Side-chain substitutions in a minibinder against a CarD-like domain

A binder at this site had to meet several kinds of chemistry within a small area: the backbone of a beta strand, aliphatic and aromatic side chains, polar loops and charges of both signs. Covering such a surface displaces water, which helps at nonpolar groups but is costly for polar groups left without a partner. The target was a CarD-like/TRCF RNAP-interacting domain-containing protein from Lachnospiraceae, and the designs were variants of a 68-residue minibinder. Every structure here was predicted, and every statement about binding was inferred from those predictions rather than measured.

Target sequence: MLNVGECVIYGNHGLCKIREVLVPSFLERGNEKQYYMMVSAVDAGSVIYVPVDGADDKVRDVMSADDAEELIVDIEEVDEIELPEGKKAEPEIAAIIKRNIADEMMSLVKALHKIKAVRESEGKKFAALNEKYLNIAEKLLYTEMAFALKTEKDIVKDRVLTELSHLPLETA

Starting binder sequence: MKLRDLLAPEDREKFPGFTVVADDKEETLTVFIKFSEETLIELAEKVSERMRELGLSIKELAERLKNQ

Folding the sequences together gives this model.
């Protein structure tokens, strides 16, 4: 059971804080069912009412500061993924974002930035669909990492981009 | 039904741009507004109270929102 003030990752809602544990007003008497009232820090904020029963299977802990630091300084060790060309990549990207597992999210960020860098080196524009997904992935991942490192999202982004700039564009 | 029906008339001008998602399968209610956390929490509480006044469960709300 999660405590008030505790922060967790709730799927593709990302970083959430438990603000209250209550029987919400929308439930009738005789249906006493406890909910977490969560506030998401991602996407200008939202309130999510989530049943306490079964919530443990749907949340994960925020990554540790050490894990967040490792994702940055050892970014070359993060598994690379290959995405299908064009719209065919969309189901895989959506699934990665829905799971919102830190290593997989960083792998997605690496892949999309590599595609972006290759496109730009060829004088081509980065596709709008890929830019949309990169923005979503970075928002979810960097908000969590910034919380874990007790720093700002923009600082995490700058560090990640710096480390990515050191990686080669071509792979076998 | 319209999303503004989820607010009592006296509250409608306070929260002019909110969105609600009801998920029957997960039994969750999500409330969004692009304002401060304090405003967001107040909105969520008002929507929850209004649902009780209207007799709306998450399931019923999810059904009605799908038809829009």
């Amino acid at each position: 059971m999660l405590n008030v003030g505790e922060c967790v990752i709730y799927g593709n809602h990302g970083l959430c804080k438990i603000r209250e544990v209550l029987v919400p007003s929308f439930l009738e008497r005789g249906n006493e069912k406890q909910y977490y009232m969560m506030v998401s820090a991602v996407d200008a904020g939202s309130v999510i009412y989530v049943p306490v029963d079964g919530a443990d299977d749907k949340v994960r802990d925020v990554m540790s500061a050490d894990d967040a630091e490792e994702l940055i300084v050892d970014i070359e060790e993060v598994d690379e993924i290959e995405l299908p060309e064009g719209k065919k990549a969309e189901p895989e990207i959506a699934a990665i974002i829905k799971r919102n597992i830190a290593d997989e999210m960083m792998s997605l960020v690496k892949a999309l930035h590599k595609i972006k860098a290759v496109r730009e080196s060829e004088g081509k524009k980065f596709a709008a669909l890929n830019e949309k997904y990169l923005n979503i992935a970075e928002k979810l991942l960097y908000t969590e990492m910034a919380f874990a490192l007790k720093t700002e999202k923009d600082i995490v982004k700058d560090r990640v981009l710096t480390e990515l700039s050191h990686l080669p564009l071509e792979t076998a | 039904m319209k999303l503004r029906d989820l607010l009592a008339p006296e509250d409608r001008e306070k929260f002019p741009g909110f969105t609600v998602v009801a998920d029957d399968k997960e039994e969750t209610l999500t409330v969004f507004i692009k304002f401060s956390e304090e405003t967001l929490i107040e909105l969520a509480e008002k929507v929850s109270e209004r649902m009780r006044e209207l007799g709306l469960s998450i399931k019923e709300l999810a059904e009605r929102l799908k038809n829009q």

In the starting model, the binder's second strand paired with the target strand carrying Val47 and Tyr49, while its second helix ran across the neighbouring surface from target Arg19 to Phe26. Each round made one substitution in the current lead, the best design up to that point, and was judged against it.

Round 1 put aspartate in place of Leu56, a binder loop residue that only grazed target Phe26. The variant was expected to be a much weaker binder and was set aside. It could not be placed reliably on the target. So light a contact hardly explained so large a loss, though leucine may have supported the binder's own fold in a way that a carboxylate could not.

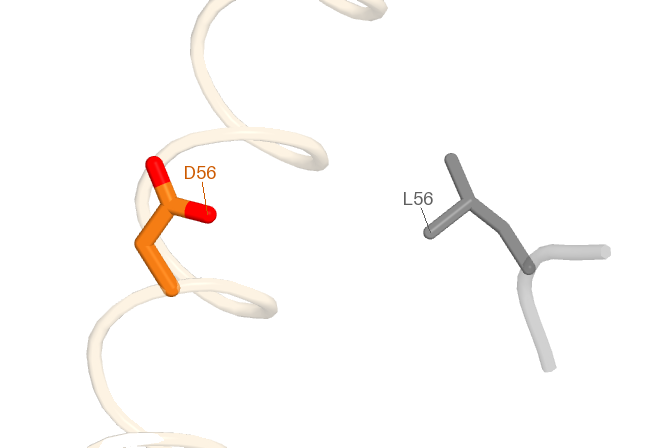
Aspartate in place of binder Leu56 is overlaid on the earlier design's pose, with the old side chain gray and the new one orange, while target residues, blue in close-ups, are too distant to appear. Here and below, any dashes link polar atoms that lie close in one sampled model; only those that persist from model to model count as bonds in the text.

In round 2, glutamine went in place of Leu29 on the binder's second strand. The leucine lay against target Phe26 and Tyr49 and shared a backbone hydrogen bond with Tyr49. A much weaker binder was expected here too. No dependable bound arrangement emerged, probably because a polar amide was a poor replacement for hydrocarbon beside these aromatic rings.

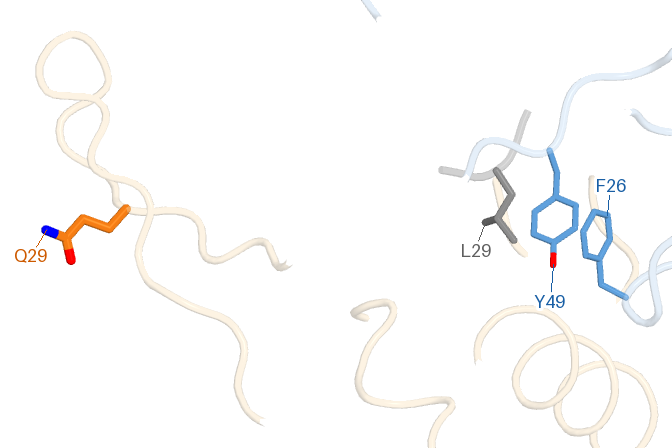
Glutamine in place of binder Leu29 is overlaid on the earlier design's pose, with target Phe26 and Tyr49.

Round 3 tested histidine in place of Ser48 on the binder's second helix. The serine sat against target Phe26 and hydrogen-bonded to the backbone of Ser25 and Phe26. This design was expected to be a weaker binder than the current lead. Its position on the target was uncertain, but an imidazole ring may have been too bulky where the helix approached the target loop so closely.

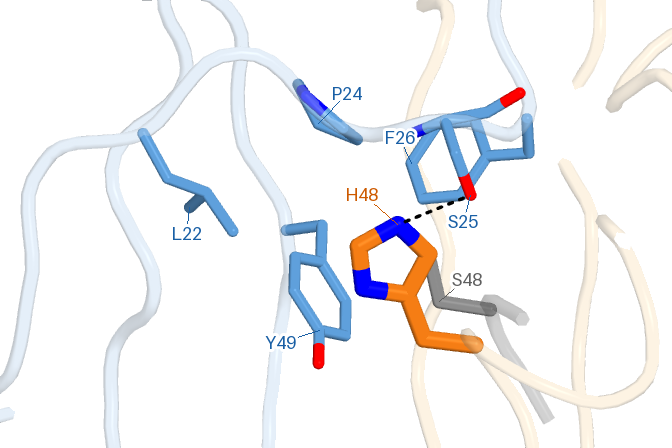
Histidine in place of binder Ser48 is shown with target Leu22, Pro24, Ser25, Phe26 and Tyr49.

Tyrosine in place of Glu27 followed in round 4. On the binder's second strand, this glutamate formed a salt bridge with target Lys33, and its backbone hydrogen-bonded to target Tyr35. The expectation was a weaker binder, so the starting design remained the current lead. The model was too uncertain to assign new contacts, although removing the charge that paired with Lys33 was a plausible cause.

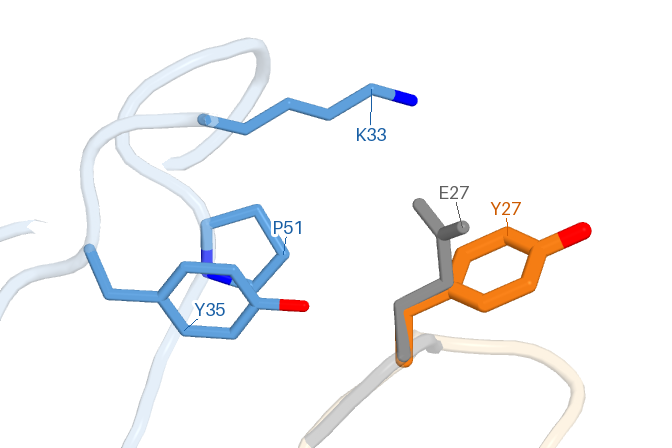
Tyrosine in place of binder Glu27 is shown with target Lys33, Tyr35 and Pro51.

Round 5 put lysine in place of Glu45 on the binder's second helix, where the glutamate lay near the similarly negative target Glu20. The variant was expected to be a stronger binder and became the current lead. Lys45 formed a salt bridge with Glu20 and rested against target Met37. The gain probably came from turning repulsion into attraction, with lysine's methylene chain adding some nonpolar contact.

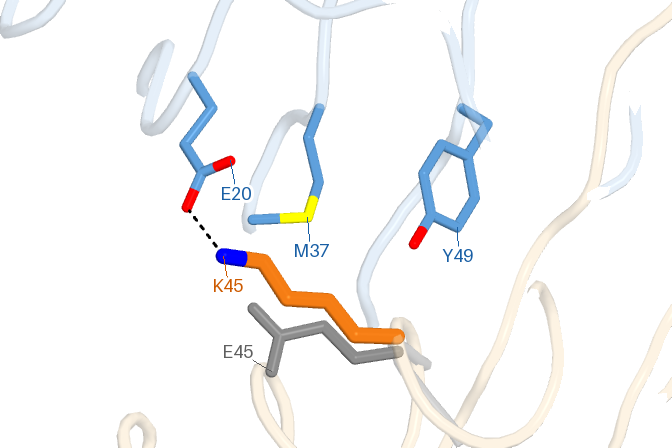
Lysine in place of binder Glu45 is shown with target Glu20, Met37 and Tyr49.

With Lys45 carried forward, round 6 tried isoleucine in place of Glu37 on the same helix. That glutamate made a salt bridge with target Arg19 and touched target Val39. The result was expected to be a weaker binder. No reliable placement was obtained; isoleucine might have suited the valine, but it offered the arginine no countercharge.

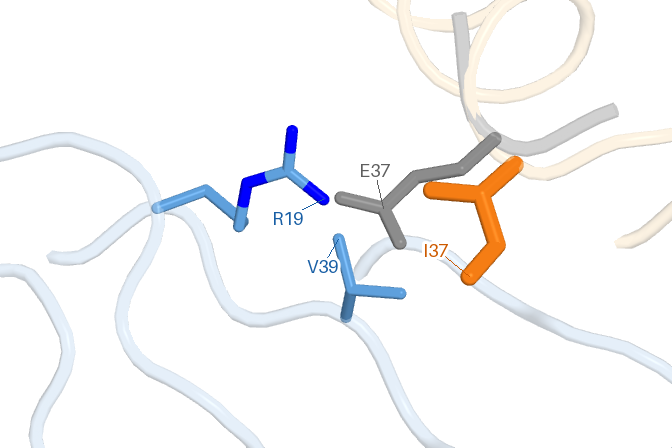
Isoleucine in place of binder Glu37 is shown with target Arg19 and Val39.

Round 7 put tyrosine in place of binder Glu37, again replacing the partner of target Arg19 and Val39. This time a much weaker binder was expected. The bound geometry was unresolved, but the outcome suggested that a large ring with a neutral hydroxyl could not stand in for the carboxylate.

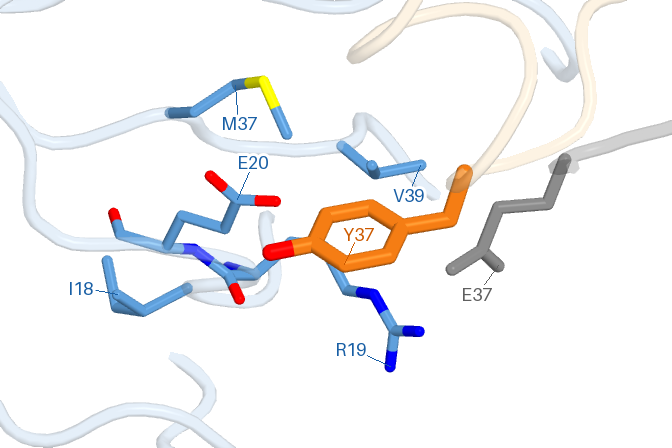
Tyrosine in place of binder Glu37 is overlaid on the earlier design's pose, with target Ile18, Arg19, Glu20, Met37 and Val39.

In round 8, phenylalanine went in place of the same Glu37, beside target Arg19 and Val39. It too was expected to be a much weaker binder, and it gave no trustworthy complex. All the neutral replacements had removed the charge, and the rings may have fared worse than isoleucine because they also crowded the site.

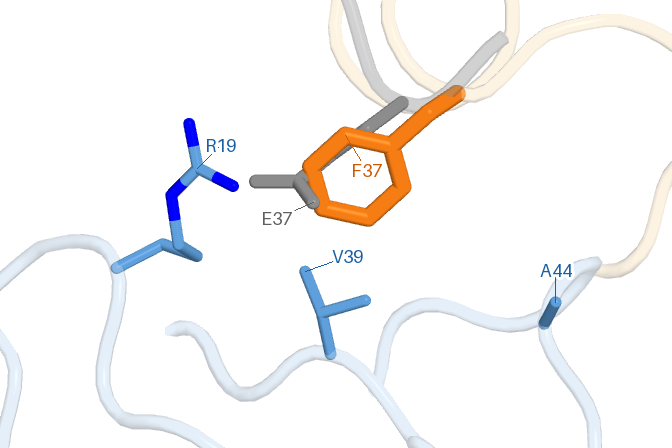
Phenylalanine in place of binder Glu37 is shown with target Arg19, Val39 and Ala44.

Round 9 introduced methionine in place of Leu40, which reached from the binder's second helix to target Gly45, Ser46 and Val47. Binding was expected to be about the same, and leucine stayed. Methionine kept those contacts and extended to target Val39, while binder Ile41 gained contact with target Arg19. Either nonpolar side chain seemed adequate, and the added contacts brought no clear advantage.

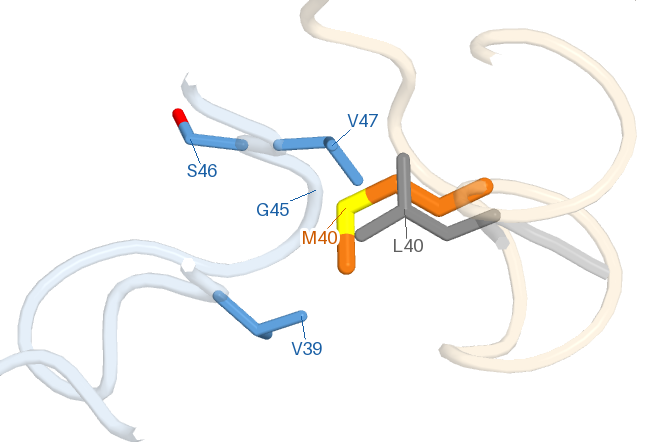
Methionine in place of binder Leu40 is shown with target Val39, Gly45, Ser46 and Val47.

Serine in place of Val31 was the substitution in round 10. This residue of the binder's second strand shared a backbone hydrogen bond with target Val47. The variant was expected to be a weaker binder. Serine preserved that bond, but the one from the backbone of binder Ala44 to target Tyr49 disappeared. Valine favors strand geometry and nonpolar packing, so it may have helped hold the binder's strand and helix in position.

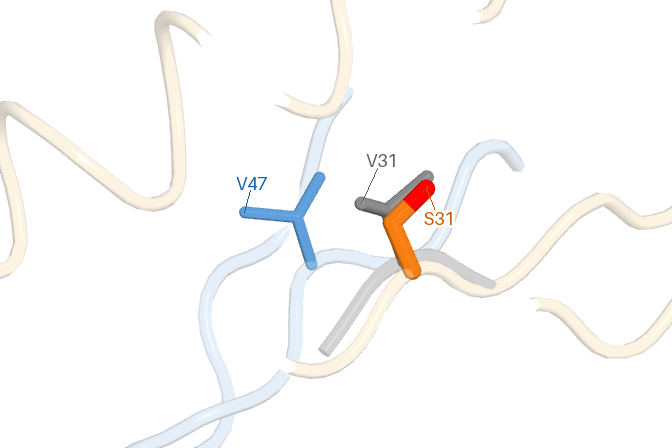
Serine in place of binder Val31 is shown with target Val47.

Round 11 put aspartate in place of binder Glu37, shortening the acid that paired with target Arg19 and touched Val39. A weaker binder was expected, and glutamate was retained. Aspartate kept the salt bridge but lost the Val39 contact, while binder Ile41 came against Arg19. Together with the neutral replacements, this suggested that the position needed both glutamate's charge and its reach.

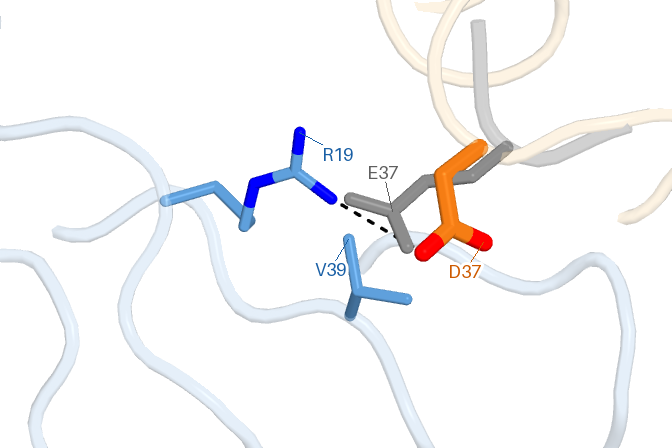
Aspartate in place of binder Glu37 is shown with target Arg19 and Val39.

Round 12 tested serine in place of Phe32 on the binder's second strand, where the ring lay over target Gly45 and Ser46. This variant was expected to be a much stronger binder and took over as the current lead. Ser32 remained in contact with Ser46 and now hydrogen-bonded to it. A small hydroxyl probably suited this polar patch better than a large ring that covered it without offering a bonding partner.

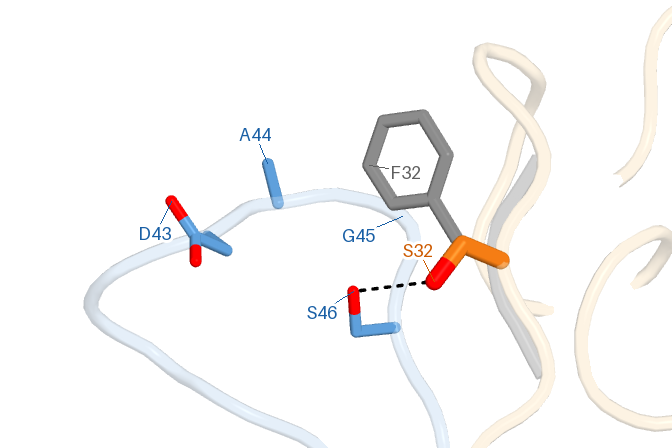
Serine in place of binder Phe32 is shown with target Asp43, Ala44, Gly45 and Ser46.

In round 13, glutamate went in place of binder Lys45, which had been paired with target Glu20 and lying against Met37. The reversal was expected to give a weaker binder, so lysine stayed. Both contacts were lost, and like charges were neighbours again. This supported the electrostatic reading of round 5, now with Ser32 present.

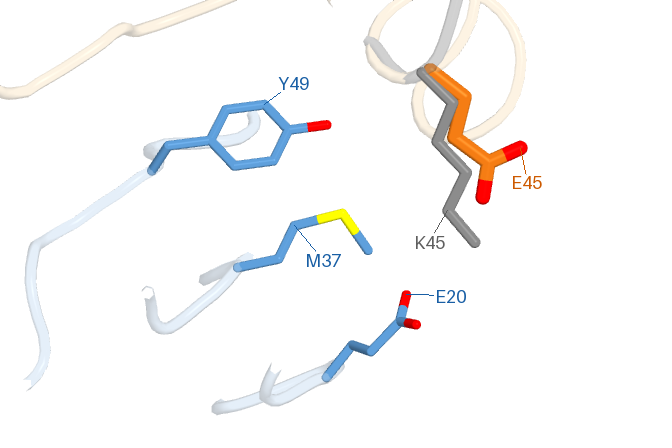
Glutamate in place of binder Lys45 is shown with target Glu20, Met37 and Tyr49.

Round 14 put alanine in place of Ile33, in the loop after the binder's second strand, where the backbone hydrogen-bonded to that of target Gly45. A stronger binder was expected, and the variant became the current lead. The backbone bond persisted, while binder Glu37 gained packing against target Arg19, and binder Ile41 against target Arg19 and Val39. The smaller side chain may have let the helix settle closer. Contact between Ile41 and Arg19 was unlikely to be the whole reason, since it had also appeared in rounds 9 and 11 without an overall gain.

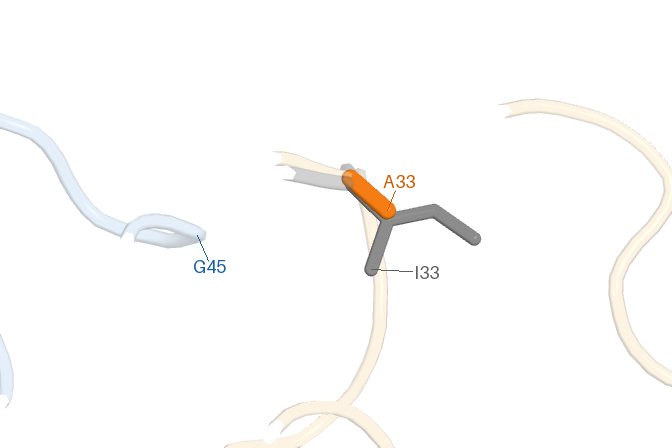
Alanine in place of binder Ile33 is shown with target Gly45.

Round 15 tried glutamate in place of Arg4, a binder loop residue with no persistent contact with the target. The variant was expected to be neither a stronger nor a weaker binder and was not kept. Glutamate found no lasting partner either, which probably explained why reversing this charge mattered so little.

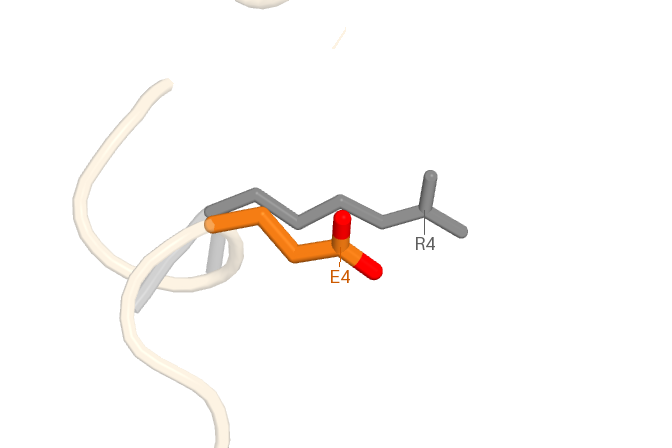
Glutamate in place of binder Arg4 is shown, with no target residue near enough to draw.

Valine in place of Thr28 came in round 16, at a position on the binder's second strand that touched target Val50. Expected binding was essentially unchanged, and threonine remained. The similarly shaped valine made the same contact, suggesting that the hydroxyl contributed little.

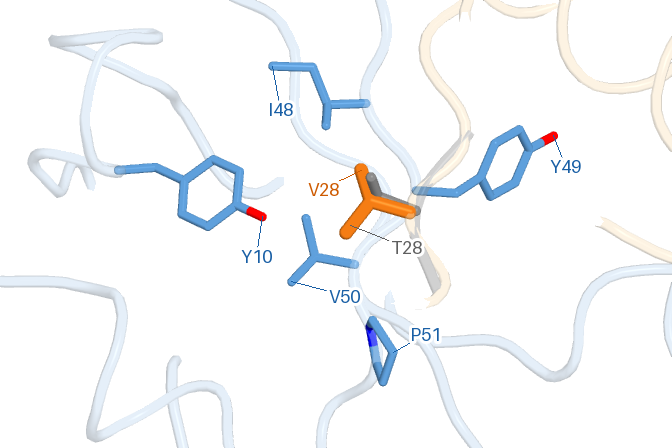
Valine in place of binder Thr28 is shown with target Tyr10, Ile48, Tyr49, Val50 and Pro51.

Round 17 put threonine in place of Ile58, which met target Phe26 from the binder's third helix. The design was expected to be about as strong a binder as the current lead, which was retained. Threonine still reached Phe26, so this contact apparently tolerated a smaller, more polar branched residue.

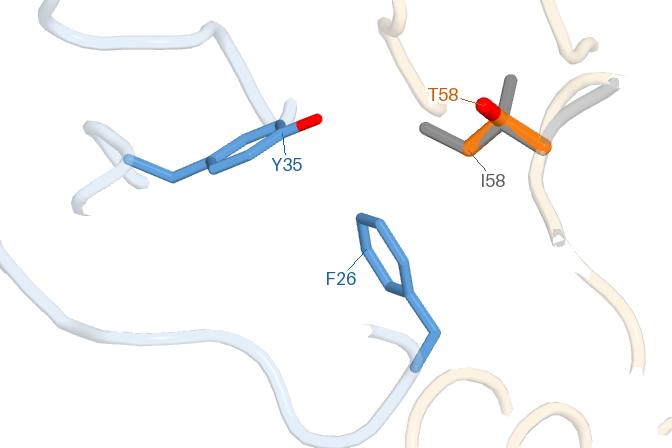
Threonine in place of binder Ile58 is shown with target Phe26 and Tyr35.

The best design overall was that of round 14, with serine in place of Phe32, alanine in place of Ile33 and lysine in place of Glu45. It was expected to be a much stronger binder than the starting design, and its interface was predicted with confidence.

Best binder sequence: MKLRDLLAPEDREKFPGFTVVADDKEETLTVSAKFSEETLIELAKKVSERMRELGLSIKELAERLKNQ

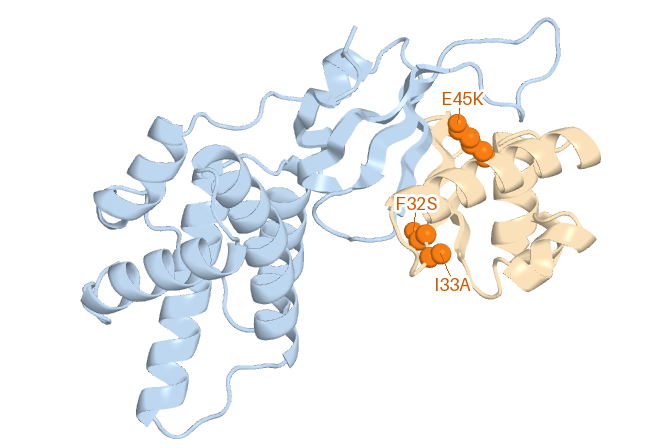
The whole final complex is shown with the target pale blue, the binder pale orange and the side chains that differ from the start as orange spheres.

The predictions favored a binder strand and adjoining loop paired with the backbone of target Gly45, Val47 and Tyr49. Along that stretch of the binder, they preferred nonpolar Leu29 against target Phe26 and Tyr49, valine over serine at 31, a small hydrogen-bonding residue at 32 facing target Ser46, and alanine over isoleucine at 33. They also favored complementary charges, with binder Glu27, Glu37 and Lys45 meeting target Lys33, Arg19 and Glu20, respectively. On the second helix, leucine or methionine served at 40, and compact Ser48 suited the target's loop backbone. Binder positions 4, 28 and 58 tolerated the single alternative tried at each. The substitutions predicted to weaken binding, and so the ones to avoid, included an acid at 45 or 56, a polar amide at 29, a ring at 27 or 48, and a shorter acid or neutral side chain at 37, especially an aromatic one.